# Editing a nanobody against a Rhododendron S-protein homolog

The target was an S-protein homolog from Rhododendron.

Target sequence: MSYHTNHVLLLALTLMAMHQSPVAKSVTLAIGSVFIFNQVPGPLNIHCQSDHKDFGPRTLPPFDVLEWNVSIVIGKTEVYSCDMSSGNLHGRFDLFDSRTDWNTERCGIKNFDCSWKVAEDGVFLFSAKKGDYVVQYPWSK

Starting nanobody (VHH), numbered sequentially along the chain: QVQLVESGGGLVQAGGSLRLSCAASGFEKDFIVAAWYRQAPGKEREWVAAIDIKDGSTKYADSVKGRFTISRDNAKNTVYLQMNSLKPEDTAVYYCYVLFAGLYWGQGTQVTVSA

Predicted structure:
Amino acid sequence: MSYHTNHVLLLALTLMAMHQSPVAKSVTLAIGSVFIFNQVPGPLNIHCQSDHKDFGPRTLPPFDVLEWNVSIVIGKTEVYSCDMSSGNLHGRFDLFDSRTDWNTERCGIKNFDCSWKVAEDGVFLFSAKKGDYVVQYPWSK
Amino acid sequence: QVQLVESGGGLVQAGGSLRLSCAASGFEKDFIVAAWYRQAPGKEREWVAAIDIKDGSTKYADSVKGRFTISRDNAKNTVYLQMNSLKPEDTAVYYCYVLFAGLYWGQGTQVTVSA
């Protein structure tokens, strides 16, 4: 909590600073983060993007993280999809969908923080309801 | 309130040993994975070791295999990194890091290995 809370608070303050300029009539409902933790015992090649943002290809070492901020804006849809591979494992997965993931039931971390764990047996999302990671996607064949 | 507190860092001569500790508090359930990272000035953060709490399996970066051992005290939510045969290139700030509902890490502990 202390370091994670400080990290989340810092990200929220940074996002607020970016929105201090005159903002159009859009209304932000929530600000949160997507976390992707690599638990594959090898490097994870990952490329996440939406219609509006492309983070570019990246390689995560074992037990490393990729993280970015998301905003839920009234009337706007944002879906982040990630291509992933490690050895023979591969797939393309939707890891954030503003239509469904701003609800705490799927992303059960405060402020819509979606915590993903990528492992040899699948792609898991933290469920606050269960207090554990639950598989959401199998790897592709 | 979740807290991670690292300790055990310090100055040591090459060939020496240190044991780092990471005391975790504020968790209602066990964490899923614990790990150690390190970062030297001007360099990218480097993963060092990890332990999966559920099955006890351990993994190590190639640069530390055979020299470092990660372990956990089942009674105390404390994770250790035993560092033997230390080298000057092991000089860094070492961070404890856990996965539970999200990612948590501490403030770090300095390890300095003199030639």

All structures and binding changes here were predicted by a computer model, not measured.

## Step 1: p.Asp52Ser

With p.Asp52Ser in CDR2, predicted affinity was lower than for the starting design. The binder's Asp52 had formed a hydrogen bond with target Gln39, whereas the variant could not be placed reliably. Serine can also form hydrogen bonds, but may have lacked the reach or charge needed here.

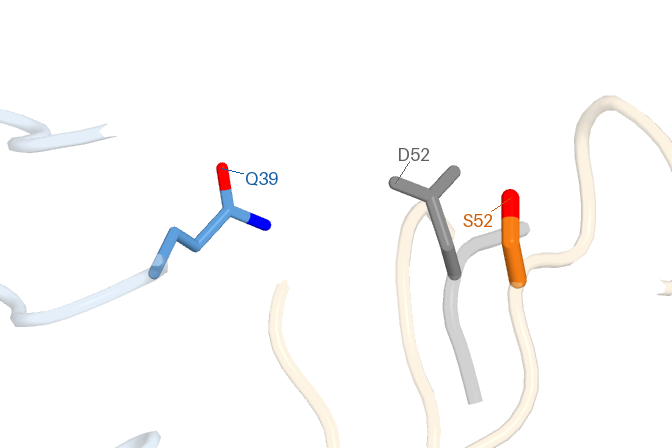
The p.Asp52Ser edit beside target Gln39, with the old side chain gray, the new one orange and target residues blue. Throughout, dashed lines are the polar contacts of just the one model drawn; the discussion ignores those that don't recur across predictions.

## Step 2: p.Tyr104Lys

The CDR3 edit p.Tyr104Lys weakened the modelled interaction. The binder's Tyr104 had made no consistent contact with the target, and the lysine variant's position was uncertain, so the contacts did not explain the loss.

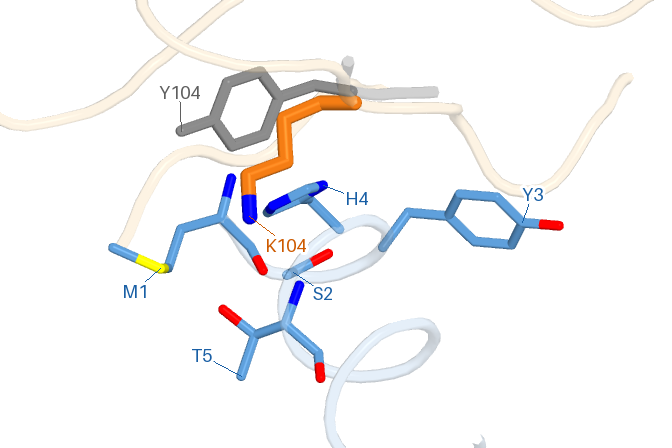
The p.Tyr104Lys variant laid onto the earlier pose, with target residues Met1 to Thr5.

## Step 3: p.Lys54Leu

Predicted affinity fell with p.Lys54Leu in CDR2. The binder's Lys54 had formed a salt bridge with target Asp132, a pairing that uncharged leucine cannot make. No dependable binding arrangement emerged, suggesting that the charge pair helped locate the nanobody.

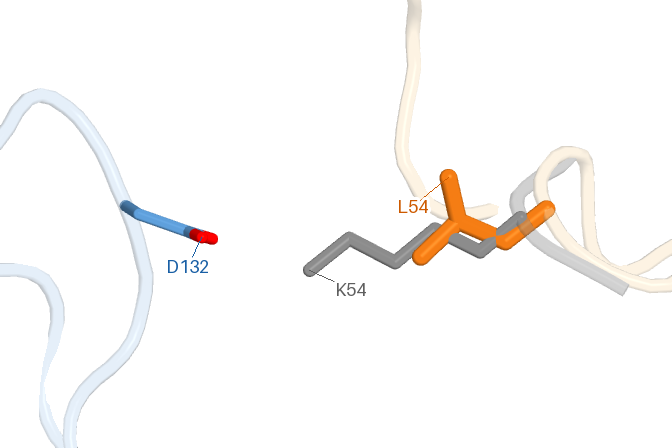
The p.Lys54Leu edit with target Asp132.

## Step 4: p.Asp52Asn

The edit p.Asp52Asn made the modelled interaction much weaker. Aspartate's hydrogen bond to target Gln39 gave way to an uncertain placement of the whole binder. Asparagine is about the same size but neutral. Together with the serine result, this suggested that the site favored a carboxylate over a merely polar group.

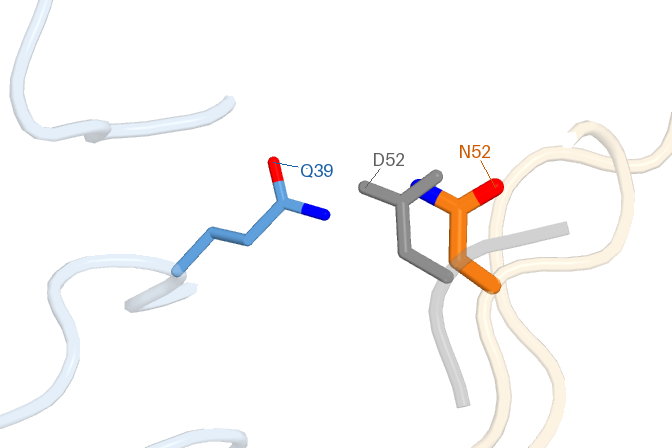
The p.Asp52Asn edit with target Gln39.

## Step 5: p.Tyr104Leu

Predicted affinity was lower with p.Tyr104Leu, and the model again settled on no clear binding arrangement. Neither a charged nor an aliphatic side chain had replaced this CDR3 tyrosine without cost, despite its lack of lasting target contacts. The ring might have supported the loop's shape. The starting sequence remained the best design so far.

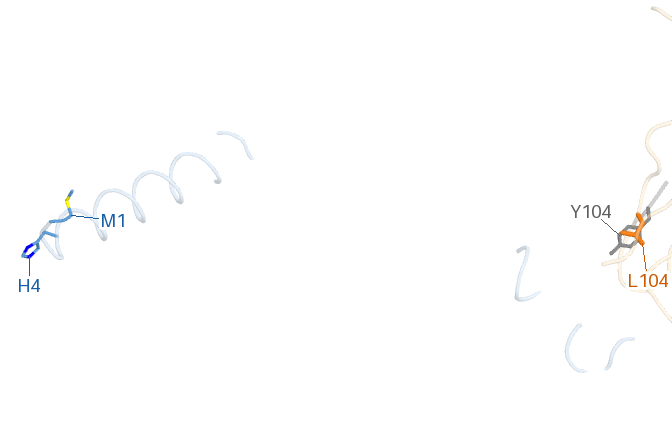
The p.Tyr104Leu edit with target Met1 and His4.

## Step 6: p.Ile32Val

With p.Ile32Val in CDR1, predicted affinity was much higher. Valine rested against target Tyr133, as isoleucine had. Elsewhere, binder Lys29 gained a hydrogen bond to the backbone of target Lys130, while binder Tyr37 lost its bonds to the backbone of target Phe63 and Asp64.

Trimming a methyl group may have let CDR1 settle more comfortably while keeping its hydrophobic contact. This variant became the best design so far.

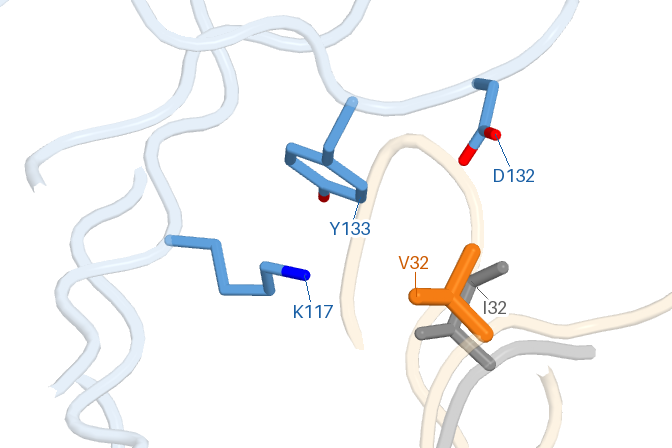
The p.Ile32Val edit with target Lys117, Asp132 and Tyr133.

## Step 7: p.Lys54Tyr

On the Val32 background, p.Lys54Tyr sharply lowered predicted affinity. The salt bridge from CDR2 to target Asp132 was no longer possible, and the binder's orientation was unresolved. Tyrosine's hydroxyl can donate a hydrogen bond, but apparently could not stand in for a positive charge.

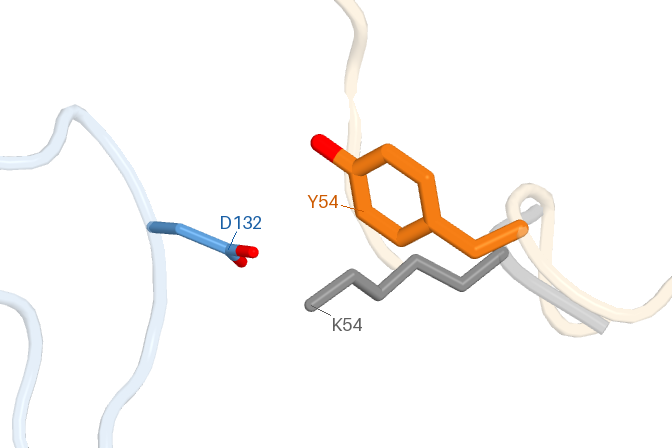
The p.Lys54Tyr variant laid onto the earlier pose, with target Asp132.

## Step 8: p.Ala101Pro

The modelled interaction got weaker with p.Ala101Pro in CDR3. Proline kept alanine's contact with target Phe126 and its backbone hydrogen bond to target Ser115, and added a backbone bond to target Tyr133. Binder Val33 also reached target Phe63.

However, binder Lys29 lost its bond to target Lys130, and binder Phe100 left target Phe126. Proline's rigid ring may have constrained the loop at its neighbors' expense.

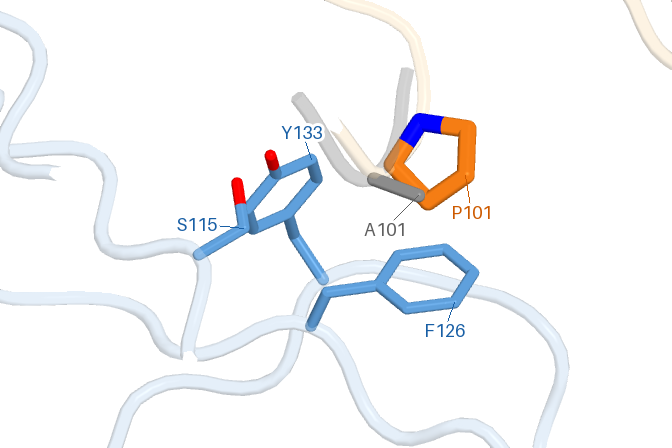
The p.Ala101Pro edit with target Ser115, Phe126 and Tyr133.

## Step 9: p.Ala50Leu

A large drop in predicted affinity followed p.Ala50Leu in CDR2. Leucine lay against target Phe63, as alanine had, but binder Tyr97 lost contact with that ring. The larger side chain probably crowded the space that the binder provided for Phe63.

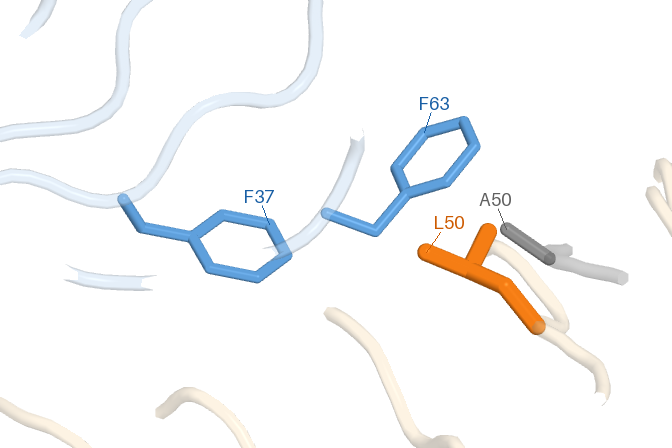
The p.Ala50Leu edit with target Phe37 and Phe63.

## Step 10: p.Lys54Trp

The edit p.Lys54Trp left the modelled interaction far weaker. Like leucine and tyrosine at this CDR2 position, tryptophan removed the charge facing target Asp132 and yielded no trustworthy complex. The lost salt bridge was the simplest explanation for all of them.

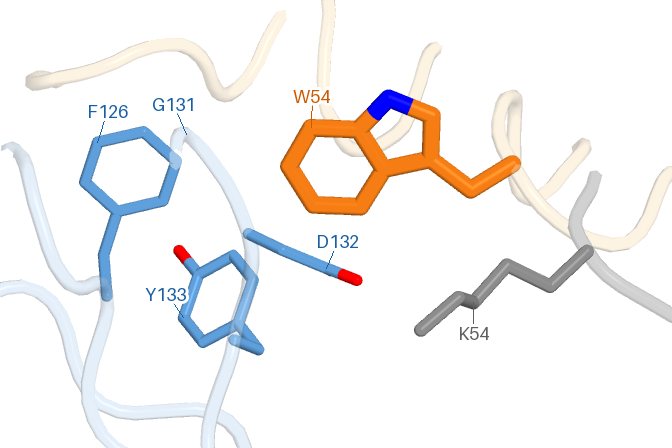
The p.Lys54Trp edit with target Phe126, Gly131, Asp132 and Tyr133.

## Step 11: p.Leu99Phe

Predicted affinity was much lower with p.Leu99Phe in CDR3. Leucine had nestled against target Phe37, Lys117 and Tyr133. Phenylalanine kept the aromatic partners but exchanged Lys117 for target Val65, and the binder shifted.

Although binder Val33 gained contact with target Phe63, hydrogen bonds from binder Lys29 to target Lys130 and from binder Ala101 to target Ser115 disappeared. The ring seemed too bulky for a space that suited leucine.

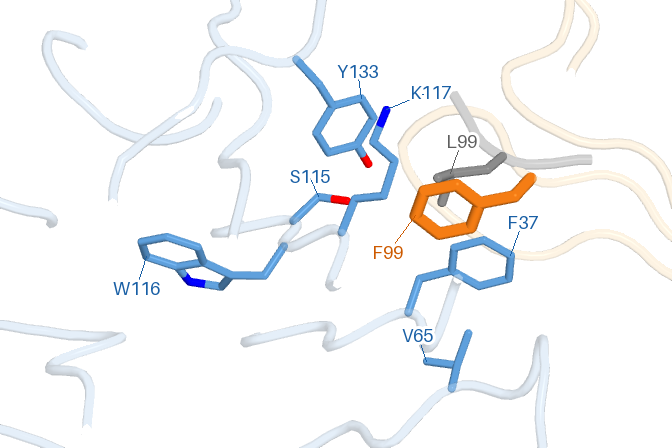
The p.Leu99Phe edit with target Phe37, Val65, Ser115, Lys117 and Tyr133.

## Step 12: p.Tyr97Lys

With p.Tyr97Lys in CDR3, the modelled interaction weakened greatly. The binder's Tyr97 had leaned on target Phe37 and Phe63 and formed a hydrogen bond with the Phe63 backbone. The lysine variant had no well-defined placement, perhaps because burying a charge beside these hydrophobic rings was costly.

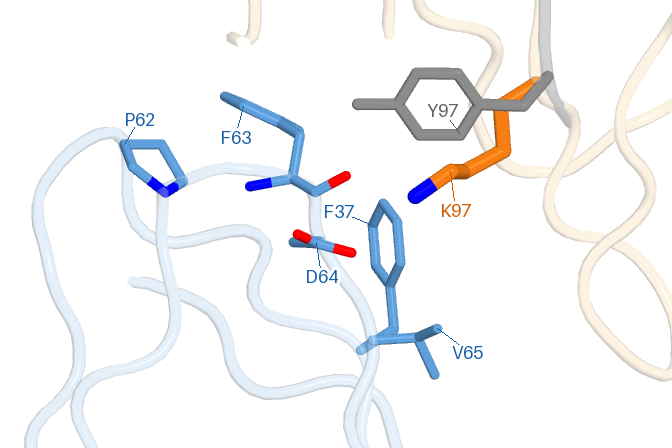
The p.Tyr97Lys variant laid onto the earlier pose, with target Phe37 and Pro62 to Val65.

## Step 13: p.Tyr97Gly

The edit p.Tyr97Gly raised predicted affinity. Glycine kept none of tyrosine's target contacts, but other binder residues compensated. Val33 reached target Phe63, Tyr37 regained its hydrogen bond to the Phe63 backbone, and the backbone of Phe100 bonded to target Tyr133. Binder Ala101 lost its bond to target Ser115.

Removing the side chain may have made room for the surrounding surfaces to fit together, without introducing lysine's charge. The design with Val32 and Gly97 became the best design so far.

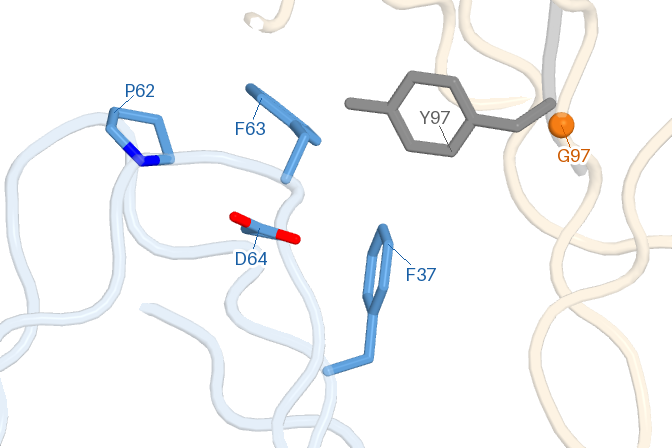
The p.Tyr97Gly edit with target Phe37, Pro62, Phe63 and Asp64.

## Step 14: p.Gly102Arg

The modelled interaction got stronger with p.Gly102Arg in CDR3. Glycine had made backbone hydrogen bonds to target Ser115 and Tyr133. Arginine only grazed those residues and target Phe35 and Glu67, while binder Ala101 recovered its backbone bond to Ser115.

Attraction to acidic Glu67 or a change in loop shape might have helped, but such faint contacts left the cause unclear. Arg102 joined Val32 and Gly97 in the best design so far.

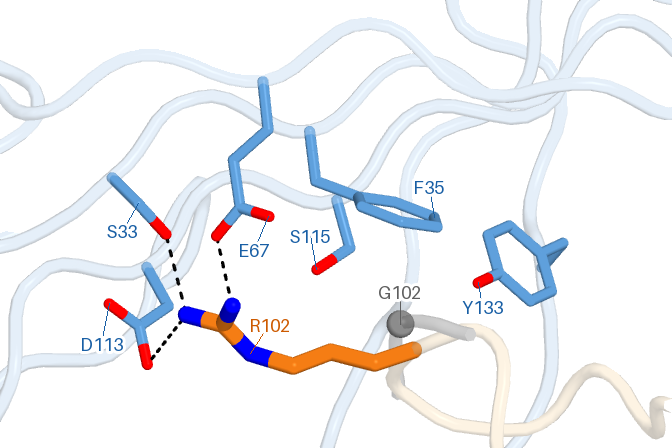
The p.Gly102Arg edit with target Phe35, Glu67, Asp113, Ser115 and Tyr133.

## Step 15: p.Lys29Tyr

Predicted affinity declined with p.Lys29Tyr in CDR1. Lysine had rested against target Lys130 and formed a hydrogen bond with its backbone. Tyrosine instead lay against target Phe126, Ala128 and Gly131, while binder Phe100 lost contact with Phe126 and Gly131. The new ring appeared to compete with Phe100 for the same surface, so Lys29 was retained.

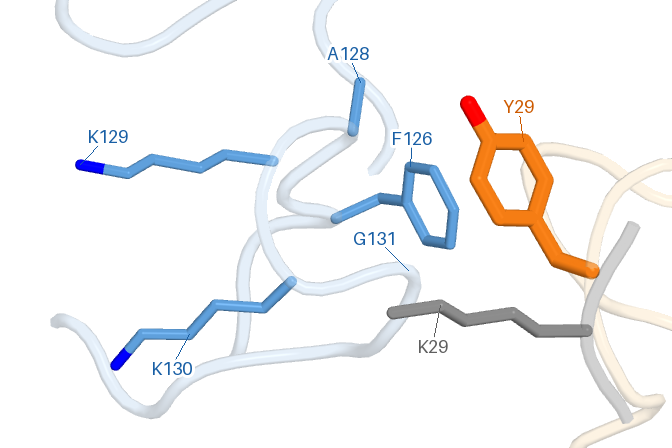
The p.Lys29Tyr edit with target Phe126 and Ala128 to Gly131.

## The resulting design

The best design overall carried p.Ile32Val, p.Tyr97Gly and p.Gly102Arg. Its predicted affinity was much higher than that of the starting nanobody, and its interface was modelled with confidence.

Final sequence: QVQLVESGGGLVQAGGSLRLSCAASGFEKDFVVAAWYRQAPGKEREWVAAIDIKDGSTKYADSVKGRFTISRDNAKNTVYLQMNSLKPEDTAVYYCGVLFARLYWGQGTQVTVSA

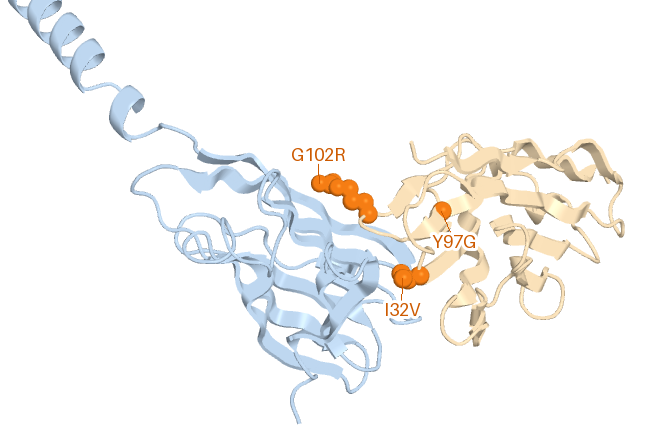
The whole final complex, with the target pale blue, the binder pale orange and the side chains that differ from the start as orange spheres.

## What this target wants from a binder

The predictions favored a close, uncrowded fit around the target's aromatic residues. Target Phe63 was surrounded by binder Val33, Tyr37, Trp47, Ala50 and Lys59, while target Phe37 met binder Val33, Leu99 and Leu103. Target Tyr133 lay against binder Val32 and Leu99, and target Phe126 against binder Phe100 and Ala101. Where size was varied in this core, the smaller choice was favored: valine at binder position 32, alanine at 50, glycine at 97 and leucine at 99.

For polar contacts, the predictions favored an acidic Asp52 facing target Gln39, a basic Lys54 facing target Asp132, and Lys29 reaching the backbone of target Lys130. They also preferred Arg102 and Tyr104 in the binder, for reasons the contacts did not establish.

The computed results argued against neutralizing binder positions 52 or 54, adding bulk at 50 or 99, placing lysine at 97, stiffening 101 with proline, or putting a ring at 29 that competes with Phe100. A new contact was best judged alongside what its neighbors lost.